Side-chain substitutions in a nanobody against a cupin

The target was a cupin, a member of a protein family built around a small beta barrel. The site lay mostly on its loops and partly on neighboring strands, mixing acidic side chains with aromatic and aliphatic ones.

Target sequence: MEELEFSERIEKPWGHELIWAKSCSGDGYVGKILFIKAGHRLSFQYHEEKEETILVKSGTLYLETEGFVDKPEKRKVIKLEPGKTFYIAPFYTHRFMAEENDVELIEVSTTQLEDVVRLEDDYGR

Starting nanobody sequence: QLQLVESGGGLVQAGGSMRLSCAASRNIEGFLTGWHRQAPGKQRELVAKIVTKYISYADSVKGRFTISRDNTKNTVYLQMNSLKVEDTAVYYCAALEPRKRQWYWGQGTQVTVSS

Here is the predicted structure of the unmutated complex.
Amino acid sequence: MEELEFSERIEKPWGHELIWAKSCSGDGYVGKILFIKAGHRLSFQYHEEKEETILVKSGTLYLETEGFVDKPEKRKVIKLEPGKTFYIAPFYTHRFMAEENDVELIEVSTTQLEDVVRLEDDYGR
Amino acid sequence: QLQLVESGGGLVQAGGSMRLSCAASRNIEGFLTGWHRQAPGKQRELVAKIVTKYISYADSVKGRFTISRDNTKNTVYLQMNSLKVEDTAVYYCAALEPRKRQWYWGQGTQVTVSS
Repeated sequence: MEELEFSERIEKPWGHELIWAKSCSGDGYVGKILFIKAGHRLSFQYHEEKEETILVKSGTLYLETEGFVDKPEKRKVIKLEPGKTFYIAPFYTHRFMAEENDVELIEVSTTQLEDVVRLEDDYGR
Repeated sequence: QLQLVESGGGLVQAGGSMRLSCAASRNIEGFLTGWHRQAPGKQRELVAKIVTKYISYADSVKGRFTISRDNTKNTVYLQMNSLKVEDTAVYYCAALEPRKRQWYWGQGTQVTVSS
């Protein structure tokens, strides 16, 4: 057992991620914490295989979506306060945004960490 | 089942243009469709994909290639401009039915870019 001063910190243009749990046994799973700086936002994106659930730990998350890529809906923003959760299925478009406050998310997901299709990206990636 | 047939490949001089077509055997509205390529001795790589209004390109082809789709003809196109010798590959049409997670592939068409 180790303290959560782990293992994989990944720097991002909007903040950073900490991977605190990772198992490839069986279907596997990943646990992350996302730190999103105030005034920053992630890519508008979807996953082809990865599915995830987020829990807002601190700050107010604004989640932008158009629903599933094969049946797009009118773009909307969902406000999520601390303690709220949100399930993101494969092919579901989403963007995490922080406005006035830093946002901290806890994420659990399947193991496809590089499975990202970026549709809109502030950072040119 | 879904069948995909590519056409439009061949020999082209560097700097030239070529358009690939992929005919699907049935309606592909809502499918994720796209083009991959495999150069000799290399792994197959994504070139472009399209699902409804959403389009994505590999960095190596952005600004030079354009993917499009005509759902009334069940056909996916790849317009390739400013071709480079490095674009030489077998180009494969691919389709994914997202709800079933079922992939379909064409047989491929050769594109050869000469200097």

All structures and binding effects here came from computation, with nothing measured. Numbering runs sequentially along each chain rather than by an antibody scheme. Each design was made from the best one so far, called the template, and compared with it.

The first design changed tyrosine 54 to arginine in the binder's CDR2 loop. The tyrosine had hydrogen-bonded to target Glu66 and rested against Val69, Pro72 and Leu119. The variant was flagged as probably far looser than the template, and could not be placed reliably on the target. Arginine suits an acid, but presumably could not replace the ring among those nonpolar neighbors.

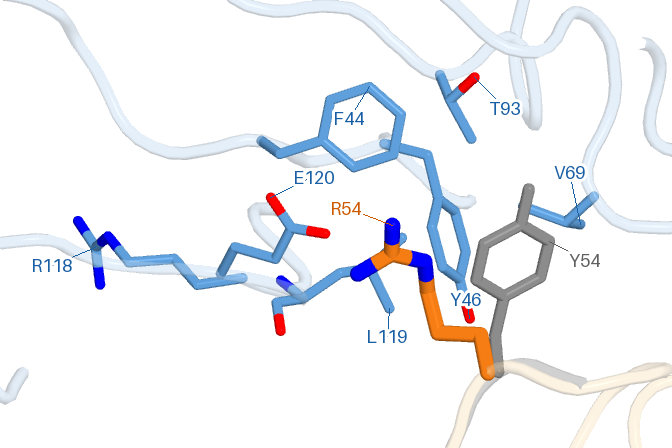
Tyrosine 54 (gray) to arginine (orange), overlaid on the template's pose, with target residues including Val69, Thr93 and Leu119 in blue. These views use one predicted model apiece and draw its polar contacts as dashes; a bond that most other predictions lack is treated as absent in the text.

The next design combined valine 51 to histidine, lysine 53 to arginine and arginine 101 to glutamate. On the target, the valine had touched Val69 and Asp70, the lysine had paired with Glu66, and the arginine had grazed Glu49 and Pro90. This variant was predicted to be a much weaker binder, with no dependable binding geometry. Crowding by histidine or repulsion of the new glutamate may have contributed, but neither was tested alone.

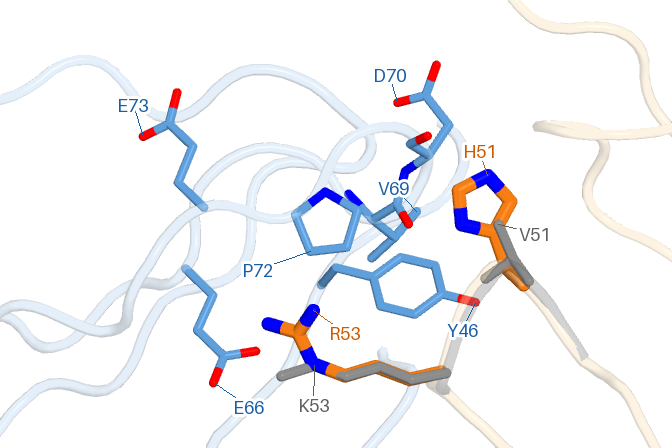
Valine 51 to histidine and lysine 53 to arginine, overlaid on the template's pose near target Glu66, Val69 and Asp70.

Arginine 99 to glutamate altered a CDR3 residue that had formed a salt bridge with target Asp70. Bearing this substitution, the binder was expected to bind far less strongly. Its placement became uncertain, plausibly because two negative charges would now face each other.

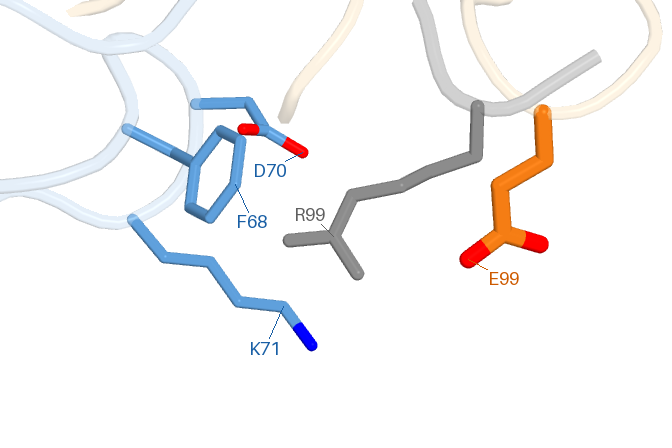
Arginine 99 to glutamate, overlaid on the template's pose near target Phe68, Asp70 and Lys71.

Glycine 30 to threonine, threonine 52 to serine and tyrosine 54 to valine came together. The glycine had skimmed target Asp70, the threonine had hydrogen-bonded to the Val69 backbone while touching Asp70 and Pro72, and the tyrosine had linked Glu66 with the nonpolar patch. The design was flagged as probably much looser, and no clear complex emerged. Smaller side chains at 52 and 54 may have left gaps, though the effects could not be separated.

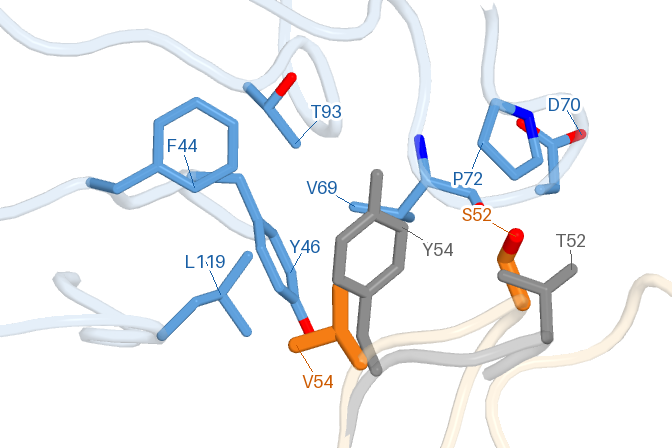
Tyrosine 54 to valine and threonine 52 to serine, overlaid on the template's pose near target Val69, Pro72 and Leu119.

Threonine 52 to asparagine changed only the partner of the target's Val69 backbone. The asparagine variant was computed to be a far weaker binder, without a settled orientation. Asparagine can also donate hydrogen bonds, so threonine's particular reach and branched shape probably mattered.

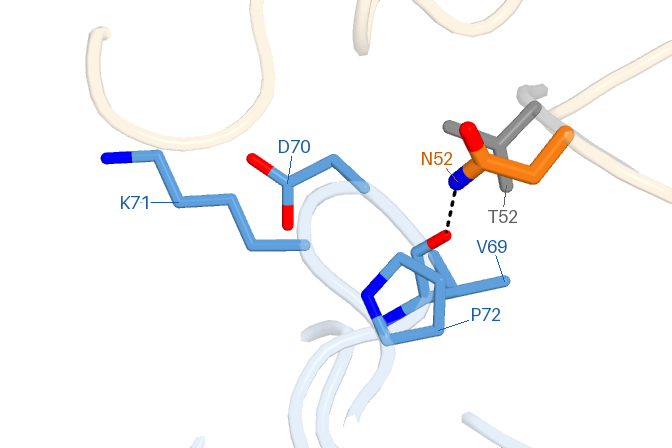
Threonine 52 to asparagine beside target Val69, Asp70 and Pro72.

Serine 56 to asparagine replaced a CDR2 residue that had only brushed target Val117. With this substitution, the binder was predicted to bind more strongly, and it became the template. Asn56 made light contact with target Tyr46, Val117, Arg118 and Leu119. Its longer reach may have helped, although such faint contacts did not fully explain the gain.

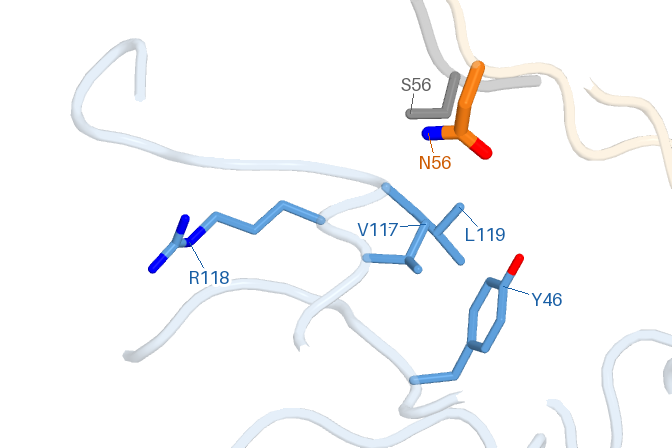
Serine 56 to asparagine beside target Tyr46, Val117, Arg118 and Leu119.

Lysine 53 to glycine, asparagine 56 to aspartate and arginine 99 to glutamate followed. The lysine had paired with target Glu66 and the asparagine had lain lightly around Val117, while the arginine had no consistent partner in this template. The combination was flagged as probably far looser, with no trustworthy placement. Every substitution made the binder more negative, a likely handicap at an acidic site.

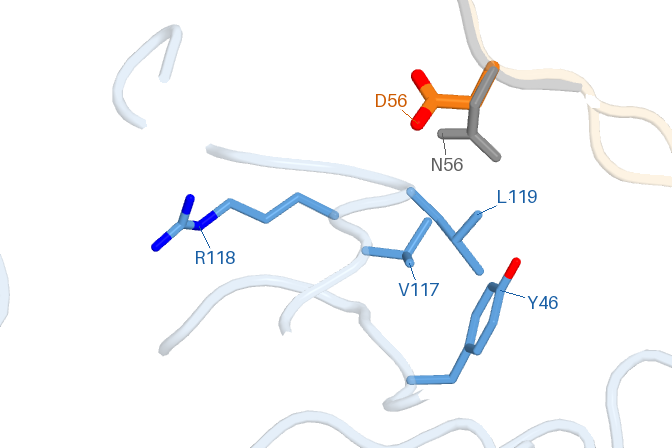
Asparagine 56 to aspartate, overlaid on the template's pose near target Tyr46, Val117 and Arg118.

Lysine 49 to leucine changed a residue that had formed a salt bridge with target Glu48 and leaned on Val117. The leucine variant was modelled as a much weaker binder, and its contacts were unresolved. Leucine presumably left Glu48 without a polar partner.

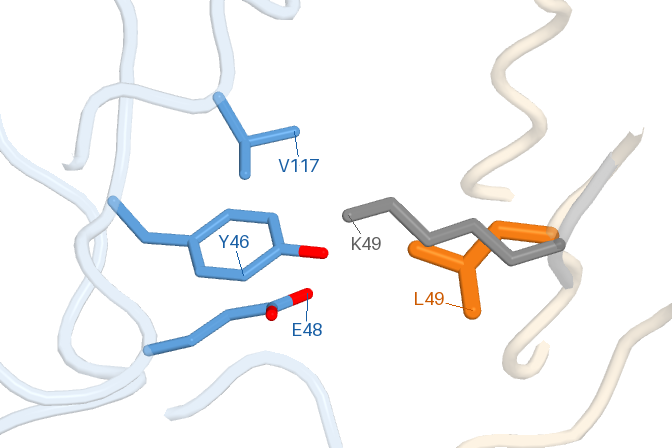
Lysine 49 to leucine, overlaid on the template's pose near target Tyr46, Glu48 and Val117.

Threonine 52 to lysine returned to the residue bonded to the target's Val69 backbone. Carrying lysine, the binder was expected to bind far less strongly. Lys52 still lay against target Asp70 and Pro72, but the hydrogen bond was gone. A positive charge near an acid apparently did not repay that loss.

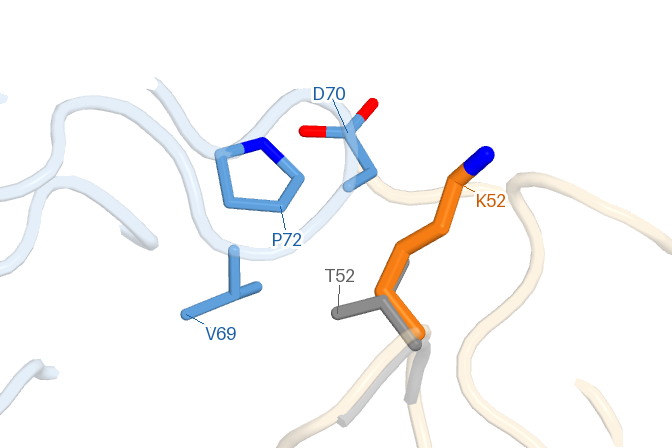
Threonine 52 to lysine beside target Val69, Asp70 and Pro72.

Proline 98 to histidine altered a CDR3 residue that had sat against target Asp70 and Phe91. It was flagged as probably much looser than the template, and gave no convincing complex. The polar ring may have fitted poorly beside Phe91 or changed the loop's shape.

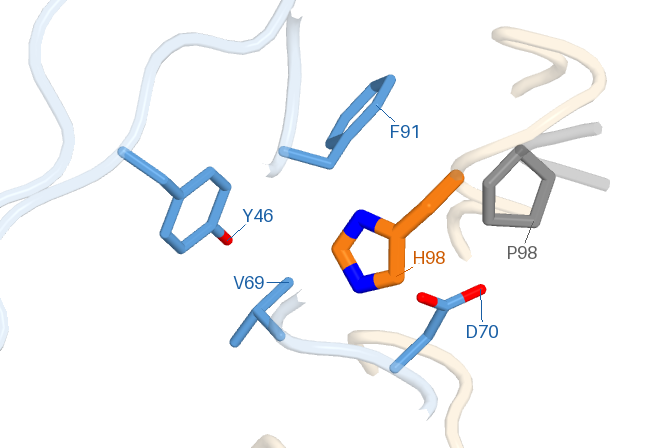
Proline 98 to histidine beside target Asp70 and Phe91.

Another design joined glycine 30 to arginine, leucine 32 to arginine and leucine 96 to isoleucine. Binder Gly30 had grazed target Asp70, binder Leu32 had brushed Tyr46, Glu48 and Phe91, and binder Leu96 had pressed against Phe91. The variant was predicted to be a far weaker binder and could not be positioned with confidence. The bulky CDR1 arginines may have crowded the interface despite their complementary charge, but the isoleucine could also have contributed.

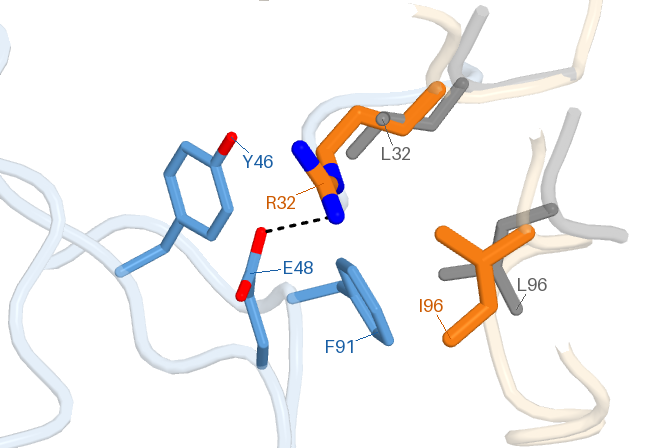
Leucine 32 to arginine and leucine 96 to isoleucine beside target Tyr46, Glu48 and Phe91.

Next came lysine 49 to tyrosine, threonine 52 to arginine and proline 98 to isoleucine. On the target, the lysine had engaged Glu48 and Val117, the threonine Val69, Asp70 and Pro72, and the proline Asp70 and Phe91. Bearing these substitutions, the binder was predicted to bind more strongly, and all three entered the template.

Binder Tyr49 lay against target Tyr46 and Glu48 and hydrogen-bonded to both. Binder Arg52 bonded to the target's Asp70 backbone, and Ile98 added target Phe68 to proline's contacts. Elsewhere, binder Leu32 met target Phe91, Asn56 hydrogen-bonded to target Glu48, and Arg101 formed a salt bridge with target Glu51. Fuller coverage of the aromatic residues was a plausible cause, though this design alone could credit no single substitution.

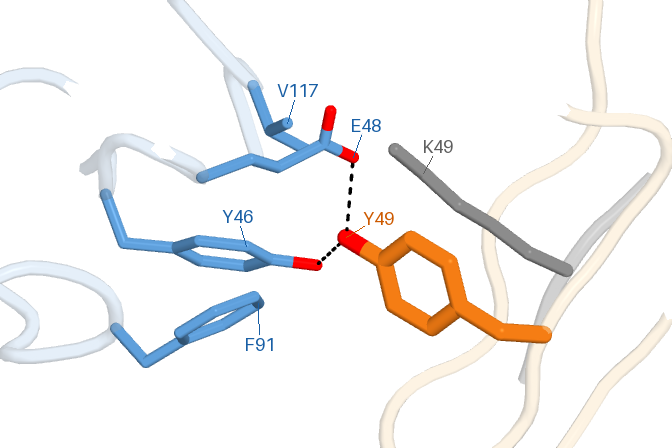
Lysine 49 to tyrosine beside target Tyr46, Glu48, Phe91 and Val117.

Tyrosine 49 to lysine restored the original residue where the ring had engaged target Tyr46 and Glu48. The reversion was flagged as probably far looser, with no reliable placement. Lysine had served in earlier templates, so the tyrosine seemed especially important alongside binder Arg52 and Ile98, perhaps because it supplied both a flat surface and hydrogen bonds.

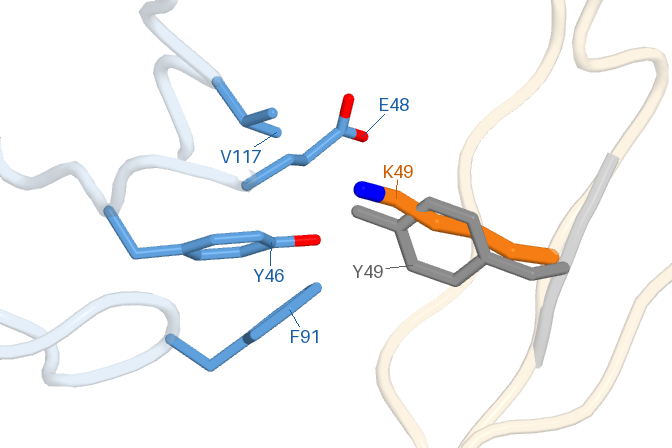
Tyrosine 49 to lysine, overlaid on the template's pose near target Tyr46 and Glu48.

Arginine 52 to threonine restored the original residue where arginine had bonded to the target's Asp70 backbone and touched Pro72. The threonine variant was computed to be a stronger binder and became the template. Thr52 regained its hydrogen bond to the target's Val69 backbone while staying against Asp70 and Pro72. The short side chain apparently fitted this loop better, so the earlier triple substitution had probably gained in spite of its arginine.

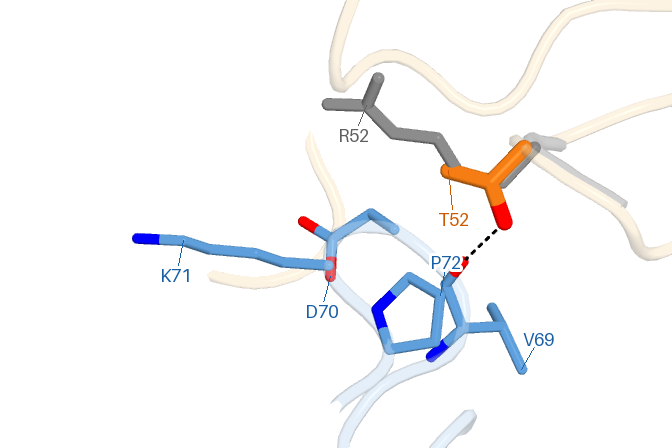
Arginine 52 to threonine beside target Val69, Asp70 and Pro72.

Tyrosine 49 to tryptophan exchanged the ring that had hydrogen-bonded to target Tyr46 and Glu48. With tryptophan, the binder was expected to bind much less strongly. Trp49 still touched Tyr46 and bonded to Glu48, but lost the bond to the former and the close fit with the latter. Binder Asn56 and Arg101 also lost their hydrogen bonds to target Glu48 and Tyr87, respectively, and Ile98 left target Phe68. The larger ring may have nudged the whole binder out of position.

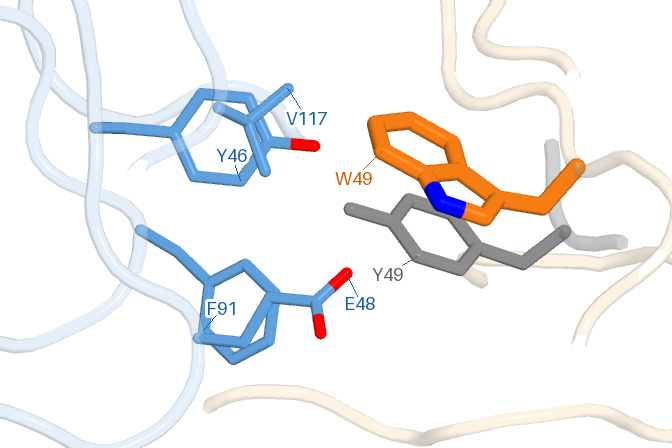
Tyrosine 49 to tryptophan beside target Tyr46, Glu48 and Phe91.

Isoleucine 98 to arginine replaced the side chain nestled against target Phe68, Asp70 and Phe91. The design was flagged as probably far looser, and its binding geometry was uncertain. As with histidine, the phenylalanines seemed to favor a nonpolar neighbor even with an aspartate close by.

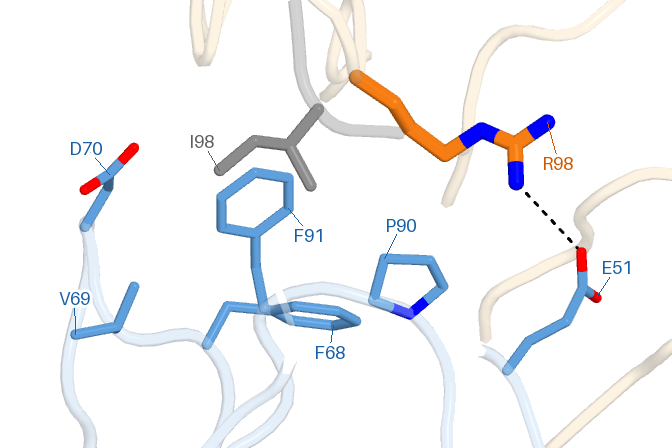
Isoleucine 98 to arginine beside target Phe68, Asp70 and Phe91.

Tyrosine 54 to asparagine changed the residue that had bonded to target Glu66 and covered Val69, Pro72, Thr93 and Leu119. This variant was predicted to be a much weaker binder. Asn54 only grazed Val69 and Leu119. Binder Tyr49 and Thr52 also lost their close fit with target Tyr46 and Pro72, and the salt bridge from Lys53 to target Glu66 disappeared. The ring probably both filled the patch and steadied its neighbors.

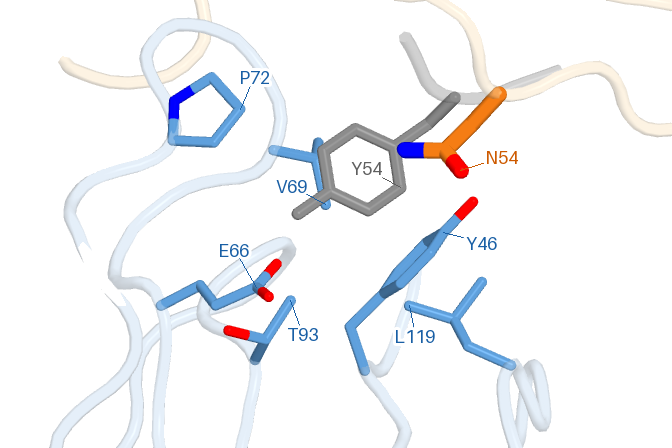
Tyrosine 54 to asparagine beside target Glu66, Val69, Pro72 and Leu119.

Threonine 52 to lysine was then made in the current template, where threonine again held the target's Val69 backbone. Bearing lysine, the binder was modelled as binding less strongly. Lys52 kept contact with target Asp70 and Pro72 without the hydrogen bond, and binder Ile98 slipped off target Phe68. The penalty was milder than before, but likely had the same origin.

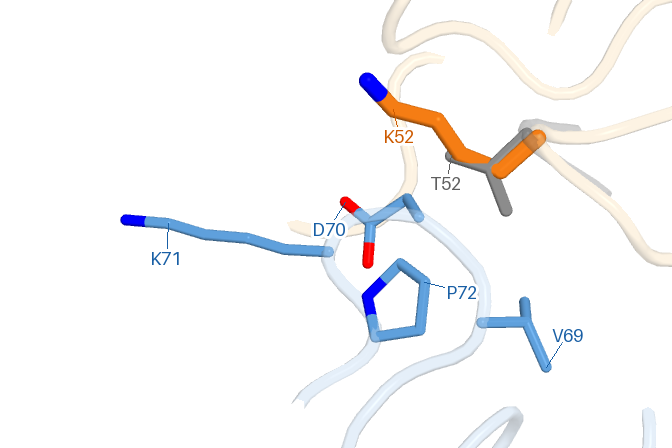
Threonine 52 to lysine beside target Val69, Asp70, Lys71 and Pro72.

Valine 51 to leucine, arginine 99 to tyrosine and arginine 101 to lysine were made together. The valine had touched target Val69 and Asp70. Binder Arg99 had paired with target Asp70 and lain on Phe68, while Arg101 had paired with target Glu51 and hydrogen-bonded to Tyr87. The design was flagged as probably far looser, with no well-defined complex. Losing the arginines' polar contacts or crowding position 51 could each have been responsible.

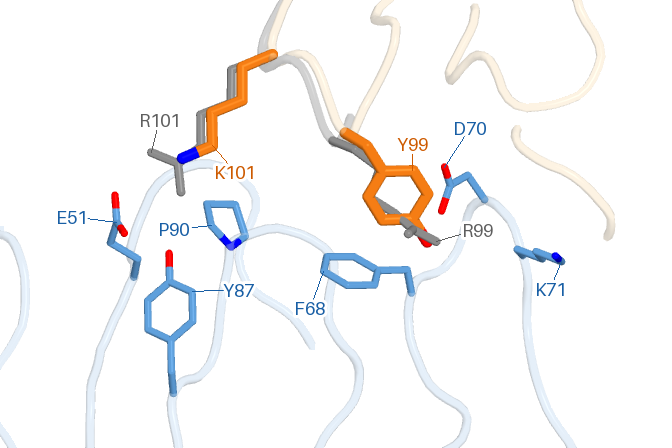
Arginine 99 to tyrosine and arginine 101 to lysine, overlaid on the template's pose near target Glu51, Phe68, Asp70 and Tyr87.

The best design of the series carried lysine 49 to tyrosine, serine 56 to asparagine and proline 98 to isoleucine. It was predicted to bind far better than the starting nanobody, with a confidently modelled interface.

Final sequence: QLQLVESGGGLVQAGGSMRLSCAASRNIEGFLTGWHRQAPGKQRELVAYIVTKYINYADSVKGRFTISRDNTKNTVYLQMNSLKVEDTAVYYCAALEIRKRQWYWGQGTQVTVSS

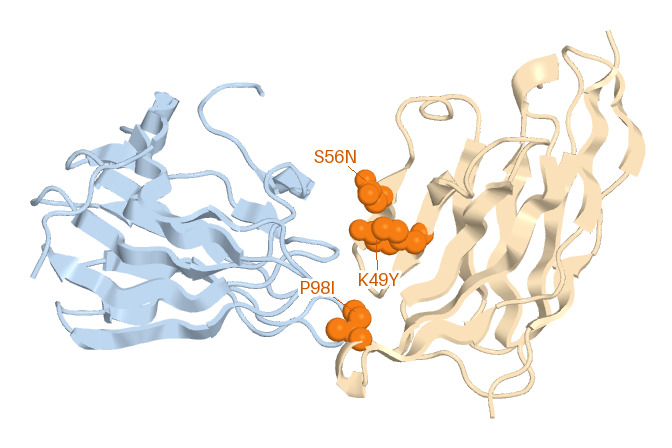
The whole final complex, with the target pale blue, the binder pale orange and its substituted Tyr49, Asn56 and Ile98 side chains as orange spheres.

For this target, the predictions favored CDR2 tyrosines that combined ring contact with hydrogen bonding: Tyr49 against target Tyr46 and Glu48, and Tyr54 between target Glu66 and the patch around Val69 and Leu119. They also favored a compact threonine at binder position 52 for the target's Val69 backbone, and asparagine at 56 near target Glu48. In CDR3, they preferred a nonpolar residue at 98 between target Phe68 and Phe91, although isoleucine was never compared with proline in isolation.

Around that core, the best design kept Val51 against target Val69 and Leu32 and Leu96 against target Phe91, with Lys53, Arg99 and Arg101 meeting target Glu66, Asp70 and Glu51, respectively. Of those binder residues, only Arg99 was tested alone. The predictions argued against turning those basic residues acidic, removing the ring at 54, enlarging the ring at 49, or placing a long positive side chain at 52, 54 or 98 simply because an acid lay nearby.